# Substitutions in a minibinder against a Corynebacterium oxidoreductase/dehydrogenase Rossmann-like domain-containing protein

Target, possibly one domain of the full protein: MMPRPPRMRIWVLGSDPELERRLLDVGHRVTRSGGDGDVDMVLIAETTEAAVVSAVGTLPQLRGKILAHTCPGLAPLQPPDVVSVAFSRIHPALDVWAVASRDELGATLCELLLRELEYQFVGAEYRERLAAAYNALLQVAELPEELLLSLVRGLKQ

Starting binder: PSEAERRRVLSEALRALQEFRRGDPEARRRFKRIMEEARRREILSEAAIEAFEVILEFLEDNA

In silico complex, binder last:
Amino acid sequence: MMPRPPRMRIWVLGSDPELERRLLDVGHRVTRSGGDGDVDMVLIAETTEAAVVSAVGTLPQLRGKILAHTCPGLAPLQPPDVVSVAFSRIHPALDVWAVASRDELGATLCELLLRELEYQFVGAEYRERLAAAYNALLQVAELPEELLLSLVRGLKQ
Amino acid sequence: PSEAERRRVLSEALRALQEFRRGDPEARRRFKRIMEEARRREILSEAAIEAFEVILEFLEDNA
Repeated sequence: MMPRPPRMRIWVLGSDPELERRLLDVGHRVTRSGGDGDVDMVLIAETTEAAVVSAVGTLPQLRGKILAHTCPGLAPLQPPDVVSVAFSRIHPALDVWAVASRDELGATLCELLLRELEYQFVGAEYRERLAAAYNALLQVAELPEELLLSLVRGLKQ
Repeated sequence: PSEAERRRVLSEALRALQEFRRGDPEARRRFKRIMEEARRREILSEAAIEAFEVILEFLEDNA
């Protein structure tokens, strides 16, 4: 039986409505205004590097907190004294996230979180290969999308 | 290769992957044989075969 991570107060910058909904459904709190003493995690829900950089510029010191972003292809941010992770959707239609972290604590926390949210995840090195394979099966092999989604969404029976 | 045969091979490949995901110990071997036949008989393009093999790799890593 895997331990359940603590419920967190999560300061979200940007927007990912489905991710935010799942966070709320499992009991985390989501806020749009941060006080660095009152949040456990800052989540930069942006998909471009420029938006991530802009969001980082608005942040106070985050000592002892988790800092995450969802920008595809961007490495985990590296401010001092934080646990830093990056996890991004590999394709808009998939419930699979590419995870990158430079430390084991961040990777473990992110994977526990994603698993609890009923997402699947891969290491970031597989991101482009899986997205390309998905698109090739849709376009070149002309598979019905519903069948392909059933393989990659992690529905267990 | 006929359209019907292409559809059969695609359907059999998908079924084998679903059975692999559900823990069938024979499914990987069945899938590989389907891909080998599809390549040898030119029923599926190399791009499609490679894409199926990446999906199997994903399922193996997440089993």

All structures and changes in binding described here are computed predictions, not measurements.

## Step 1: D61->L

We evaluate D61->L, which is predicted to help binding. The aspartate, on the binder's third helix, only grazes target Y126, whereas leucine settles against it, and a nonpolar side chain is probably a better partner for that ring. Elsewhere, binder R21 gains contact with target L151 and loses a hydrogen bond to the backbone of target G154. This variant becomes the parent sequence, the best design so far, on which further substitutions are made and against which they are judged.

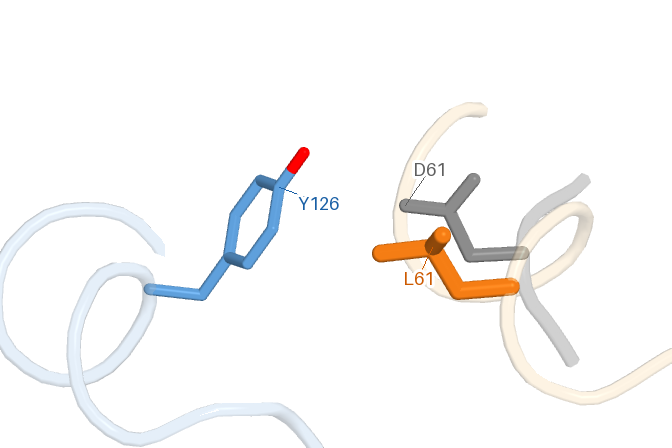
D61->L beside target Y126, with the old side chain in gray, the new one in orange and target residues in blue. Throughout, dashed lines are the polar contacts of just the one model drawn; only those that persist from model to model count as bonds in the text.

## Step 2: R6->L + A48->G + F58->Y

If we introduce R6->L + A48->G + F58->Y, we see much looser predicted binding, and the binder cannot be placed reliably. In the parent sequence, binder R6 hydrogen-bonds to the backbone of target A141, binder A48 skims target L137 and A141, and binder F58 nestles among target V96, Q120, V122, L130 and V152. Leucine cannot supply that hydrogen bond, glycine tends to weaken helices, and tyrosine brings a hydroxyl into a mostly nonpolar pocket. Any of these could be responsible, and none is kept.

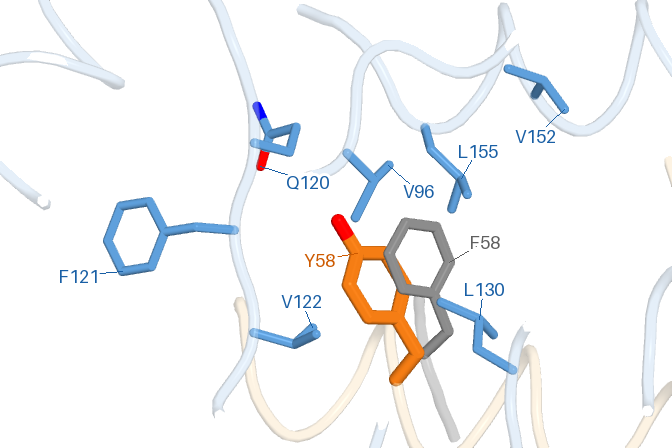
F58->Y with target V96, Q120, F121, V122, L130, V152 and L155.

## Step 3: L10->F

Predicted affinity after L10->F stands far below that of the parent sequence. On the binder's first helix, leucine touches target L143, and phenylalanine extends to L137 and V140 as well. Binder Q18 and R21 also gain hydrogen bonds. However, binder R6 loses its bond to the target A141 backbone, binder I55 leaves target L137, binder E57 loses its bond to target Y126, and binder E3 approaches the like-charged target E142. The ring seems to win its contacts by unsettling others, so we discard it.

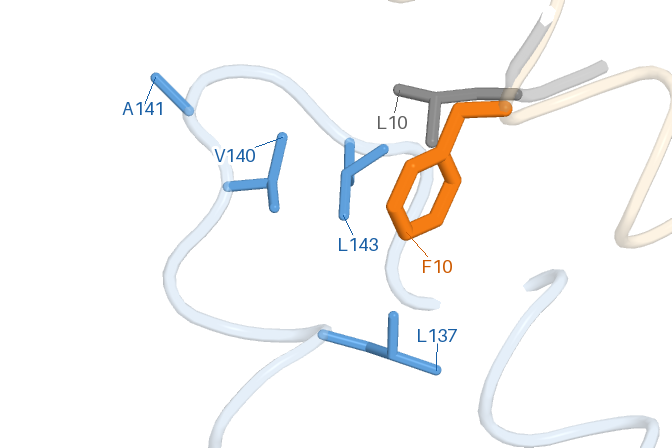
L10->F with target L137, V140, A141 and L143.

## Step 4: L14->M + L17->F

The predicted effect of L14->M + L17->F on binding, judged against the parent sequence, is a reduction. Methionine at binder position 14 extends from target L143 to L147 and L151, while phenylalanine at 17 meets only target L151, as leucine does. These contacts do not explain the decline, and the pair is dropped.

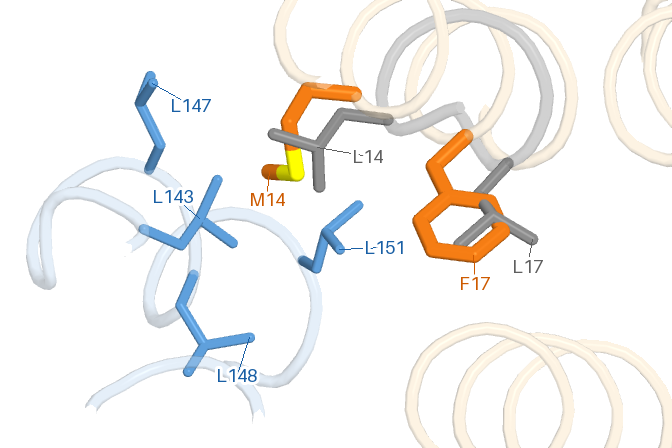
L14->M + L17->F with target L143, L147, L148 and L151.

## Step 5: V54->K + I55->A

Testing V54->K + I55->A shows that the pair badly hurts predicted binding, leaving no dependable model of the complex. Binder V54 normally rests on target R129, L130 and A133, and binder I55 on target L137 and V152. Lysine would put a positive charge near the target's arginine, and alanine would remove much of a hydrophobic contact. Either could be costly, and the parent sequence stays.

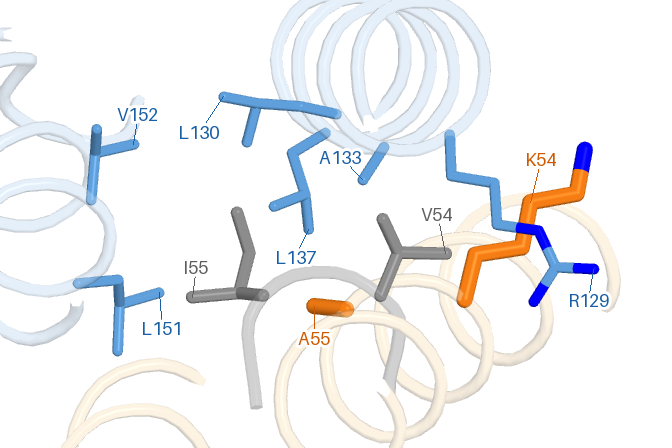
V54->K + I55->A with target R129, L130, A133, L137, L151 and V152.

## Step 6: L10->Q + A47->E + V54->M

With L10->Q + A47->E + V54->M, we see tighter predicted binding. Binder Q10 keeps leucine's contact with target L143 and also touches target A141, hydrogen-bonding to its backbone. Binder E47 lies along target A136 and V140, where alanine hardly reaches V140. Binder M54 retains valine's partners and adds target Y126.

Binder R6 also gains a salt bridge with target E142, although binder E3 moves near that same negative charge and binder R21 slips off target L151. Longer reach and new polar pairings plausibly help, but we cannot credit one substitution alone. All three enter the parent sequence.

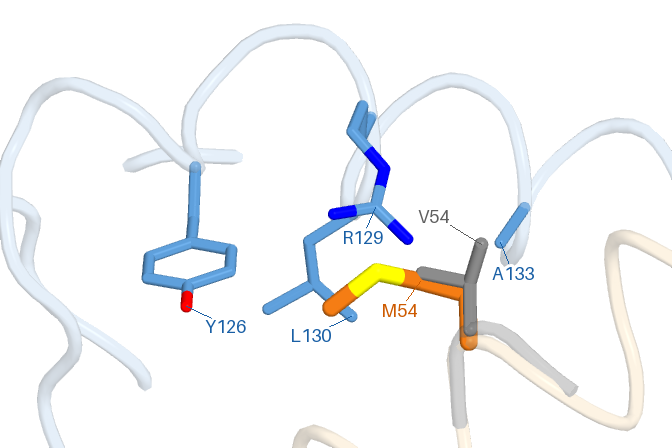
V54->M with target Y126, R129, L130 and A133.

## Step 7: F58->L

Modelled affinity after F58->L stands about level with that of the parent sequence. Leucine holds on to target V96, L130 and V152 but gives up Q120 and V122. This suggests that the pocket needs a hydrophobic occupant without strictly needing an aromatic one. With no clear gain, the binder keeps F58.

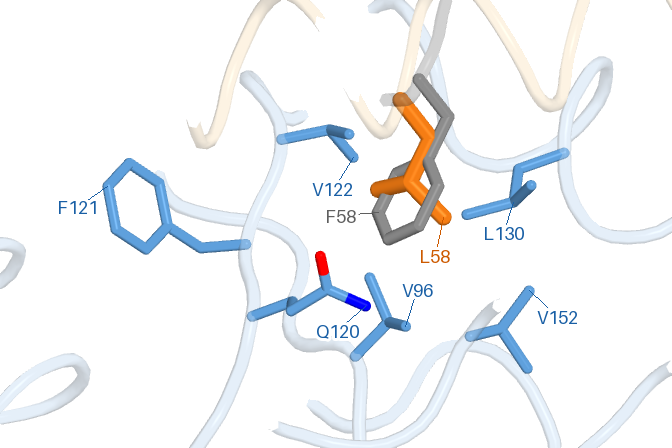
F58->L with target V96, Q120, F121, V122, L130 and V152.

## Step 8: L17->W + R21->M + A48->I

The computed effect of L17->W + R21->M + A48->I is a reduction in binding. Binder W17 adds target L137 to the existing L151 contact, and binder I48 presses on target A136, V140 and A141, in a region that alanine only brushes. Binder R21, however, hydrogen-bonds to target Q120 and to the backbone of L151 and R153, which methionine's side chain cannot do. The salt bridge from binder R6 to target E142 also disappears. The polar losses may outweigh the added hydrophobic contact, and the variant is set aside.

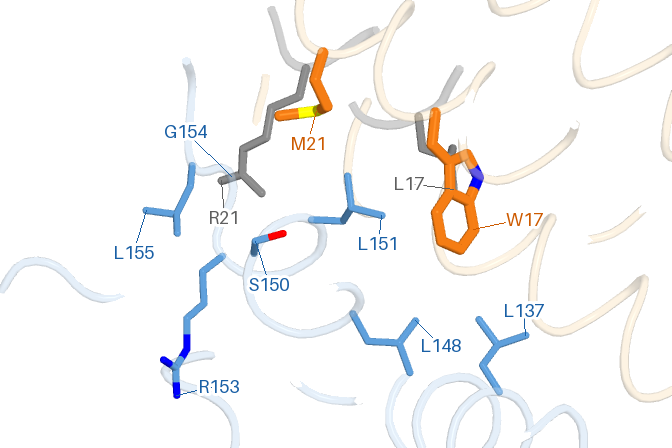
L17->W + R21->M with target L137, L148, S150, L151, R153, G154 and L155.

## Step 9: L17->W + L59->Y

We evaluate L17->W + L59->Y, which is predicted to hurt binding greatly. Binder W17 keeps target L151 and adds V152, and binder Y59 also meets V152, whereas L59 just skims L151. Meanwhile, binder M54 loses target Y126 and L130, and binder Q10 sits less closely against target A141. Large rings converging on one spot may shift the helices, even though binder A48 and I55 pick up contacts. Neither substitution is kept.

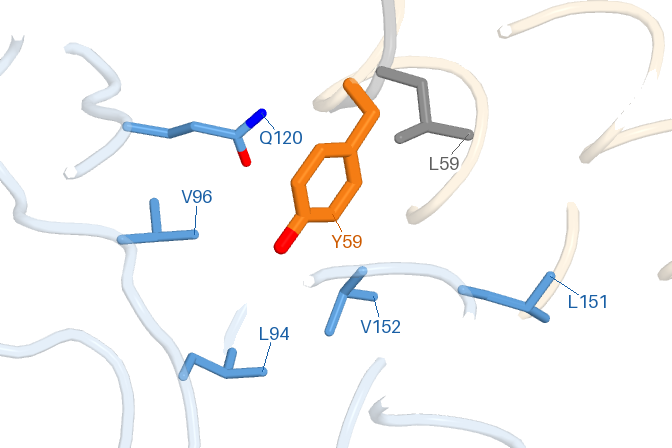
L59->Y with target L94, V96, Q120, L151 and V152.

## Step 10: Q10->H

If we introduce Q10->H, we see looser predicted binding. Histidine reproduces glutamine's contacts with target A141 and L143, including the backbone hydrogen bond, so the differences lie elsewhere. Binder R21 regains target L151, but binder R6 loses both its bond to target A141 and its salt bridge with E142, and binder E47 leaves target V140. As with phenylalanine, a ring at position 10 appears to disturb R6 one helical turn away. Q10 stays.

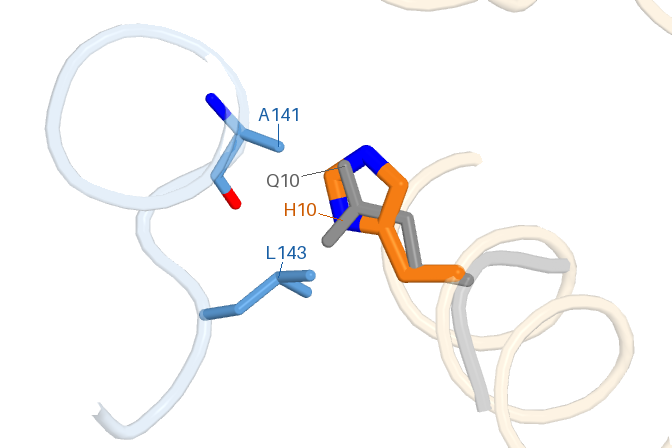
Q10->H with target A141 and L143.

## Step 11: R6->E + F58->Q + L61->I

Predicted affinity after R6->E + F58->Q + L61->I falls far below that of the parent sequence, and the binding mode becomes uncertain. Glutamate would face target E142 with a like charge where arginine forms a salt bridge. Glutamine would make the occupant of the target's V96 and L130 pocket polar, and isoleucine would reshape the contact with target Y126. The first two look the likelier causes, but the effects cannot be separated. The set is rejected.

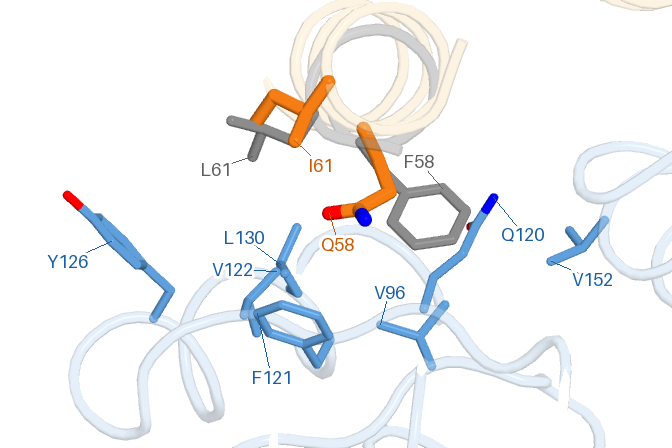
F58->Q + L61->I with target V96, Q120, F121, V122, Y126, L130 and V152.

## Step 12: L14->F + M54->K + F58->L

The predicted effect of L14->F + M54->K + F58->L is a large reduction in binding, with no trustworthy placement of the binder. Since F58->L alone is roughly neutral, suspicion falls on the others. Phenylalanine may be too bulky where binder L14 meets target L143 and L151, and lysine again brings positive charge toward target R129. The parent sequence is unchanged.

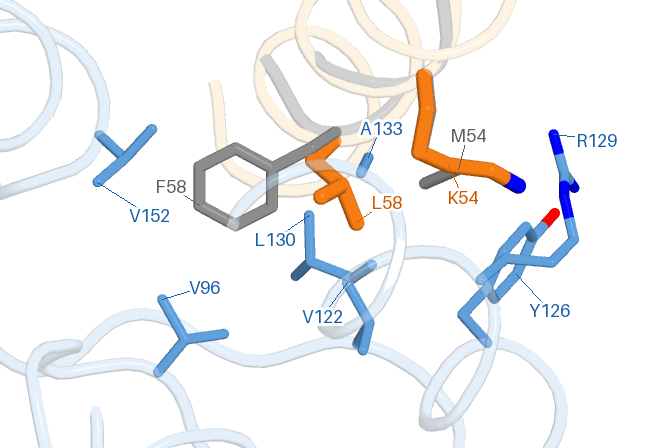
M54->K + F58->L, laid onto the parent sequence's pose, with target V96, V122, Y126, R129, L130, A133 and V152.

## Step 13: L17->F + A51->L + F58->M

When we test L17->F + A51->L + F58->M, predicted binding suffers heavily, and the model finds no convincing arrangement. Binder A51 sits against target A133 and L137, where leucine may not fit. The variant also enlarges the binder residue on target L151 and replaces the ring of binder F58 with a flexible chain. Crowding is a plausible cause, though not an isolated one, and we keep none of the three.

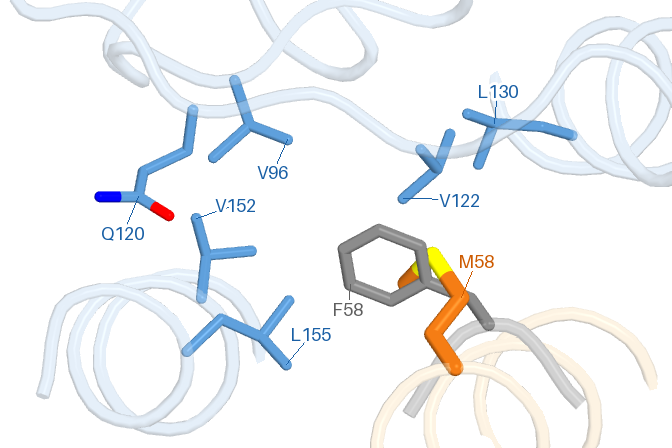
F58->M with target V96, Q120, V122, L130, V152 and L155.

## Step 14: A48->F + N62->H

Introducing A48->F + N62->H gives much looser predicted binding and leaves the binder's position unresolved. Binder A48 lies just within reach of target L137, V140 and A141, perhaps in too narrow a gap for phenylalanine. Binder N62 touches target Q120 and hydrogen-bonds to the backbone of F121, a geometry that histidine may not match. Both substitutions are dropped.

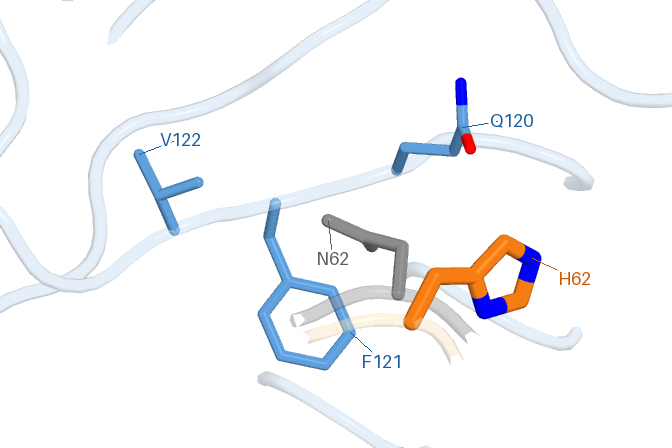
N62->H, laid onto the parent sequence's pose, with target Q120, F121 and V122.

## Step 15: I55->K

Computed affinity after I55->K stands far below that of the parent sequence, and no reliable complex emerges. Here a single substitution accounts for the outcome. Binder I55 lies against target L137, and lysine probably pays heavily for bringing a charge onto this hydrophobic surface. Isoleucine stays.

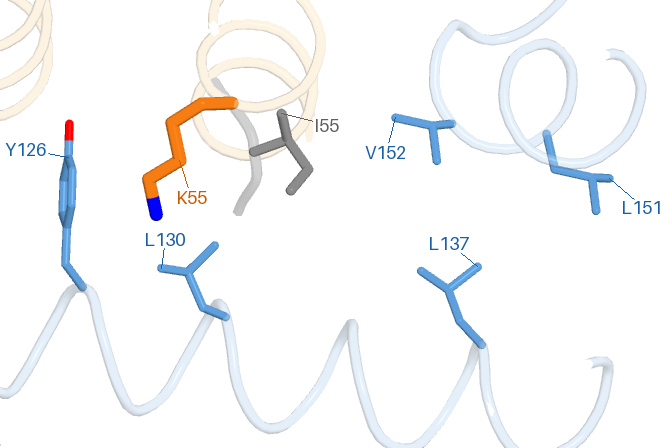
I55->K with target Y126, L130, L137, L151 and V152.

## Step 16: Q10->F + N62->D

Judged against the parent sequence, the predicted effect of Q10->F + N62->D is a steep reduction in binding, with the binder's placement in doubt. Phenylalanine, already unfavorable at position 10 in step 3, cannot make glutamine's hydrogen bond to target A141. Aspartate lacks asparagine's hydrogen-bond donor, which may matter at the backbone of target F121. The pair is discarded.

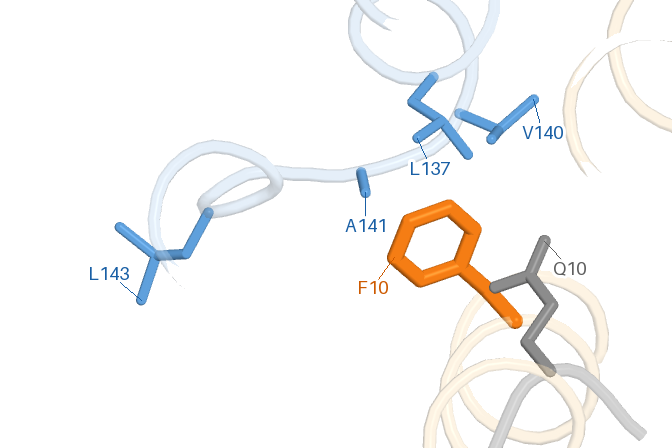
Q10->F with target L137, V140, A141 and L143.

## Step 17: R6->E + A51->V

We evaluate R6->E + A51->V, which sharply hurts predicted binding and yields no credible bound structure. The charge reversal again removes the arginine that engages target A141 and E142. Valine adds a branched side chain where binder A51 fits against target A133 and L137. Repulsion, crowding or both could be at work, and the parent sequence stands.

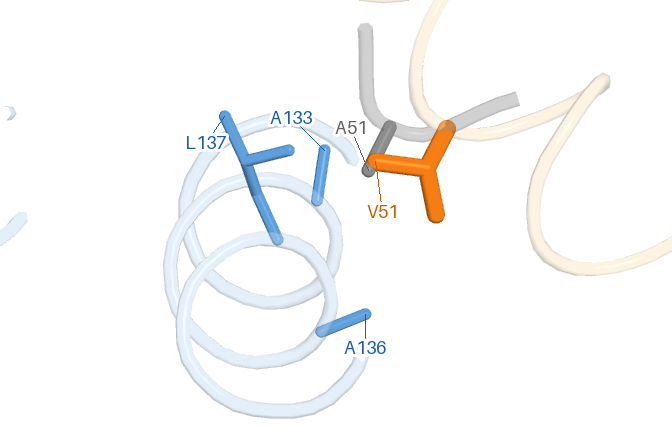
A51->V with target A133, A136 and L137.

## Step 18: L14->M + N62->Q

If we introduce L14->M + N62->Q, we see tighter predicted binding. Binder M14 keeps target L143 and L151 and adds L147, its flexible chain apparently suiting this row of leucines. Binder Q62 preserves the hydrogen bond to the backbone of target F121 while giving up contact with Q120. L14->M also appears in the weaker variant of step 4, which suggests that L17->F is the liability there, although the parent sequences differ. Neither of the present substitutions is tested alone, and both are carried forward.

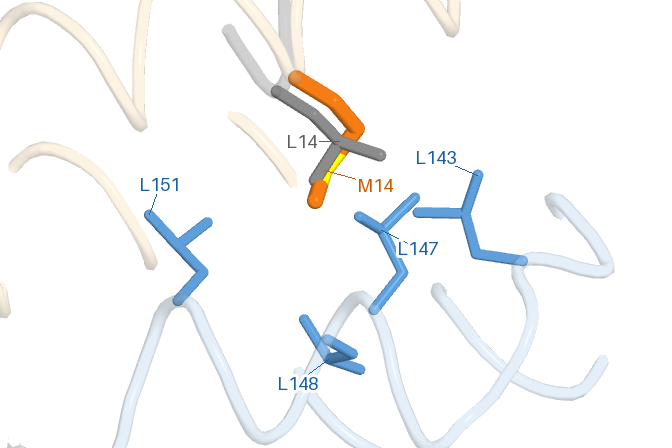
L14->M with target L143, L147, L148 and L151.

## The resulting design

The best design overall carries L10->Q + L14->M + A47->E + V54->M + D61->L + N62->Q. It is predicted to bind far better than the starting binder, and its interface is modelled with confidence.

Its sequence is: PSEAERRRVQSEAMRALQEFRRGDPEARRRFKRIMEEARRREILSEEAIEAFEMILEFLELQA

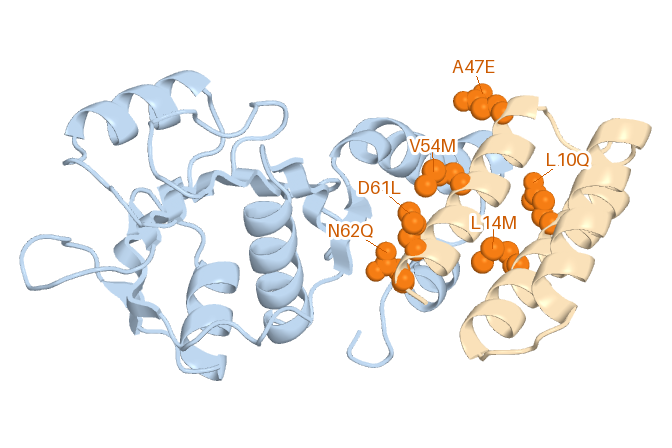
The whole final complex, with the target in pale blue, the binder in pale orange and the side chains that differ from the start as orange spheres.

## What this target wants from a binder

The predictions favor a largely hydrophobic core supplied by the binder's first and third helices. On the third, binder A51 stays small against target A133 and L137, and binder F52 and I55 cover target L137. Binder F58 fills the pocket of target V96, V122, L130 and V152, where leucine does about as well. Binder M54 and L61 lie against target Y126. On the first helix, binder M14 and L17 offer aliphatic side chains to target L143, L147 and L151.

Around this core, the predictions favor polar side chains that reach the target's backbone: binder R6 and Q10 to target A141, binder R21 to target L151 and R153, and binder Q62 to target F121. Complementary charges pair binder R6 with target E142 and binder E57 with target R129, while binder E47 lies along target A136 and V140.

The clearest things to avoid are a ring at binder position 10 and lysine at 55, each predicted to weaken binding on its own. Evidence from combined substitutions also argues, less firmly, against aromatic residues at 17, larger residues at 48 or 51, lysine at 54, polar groups at 58, and loss of the arginine at 6 or 21. In these predictions, extra bulk tends to be a poor trade when it costs the interface its existing hydrogen bonds and close fit.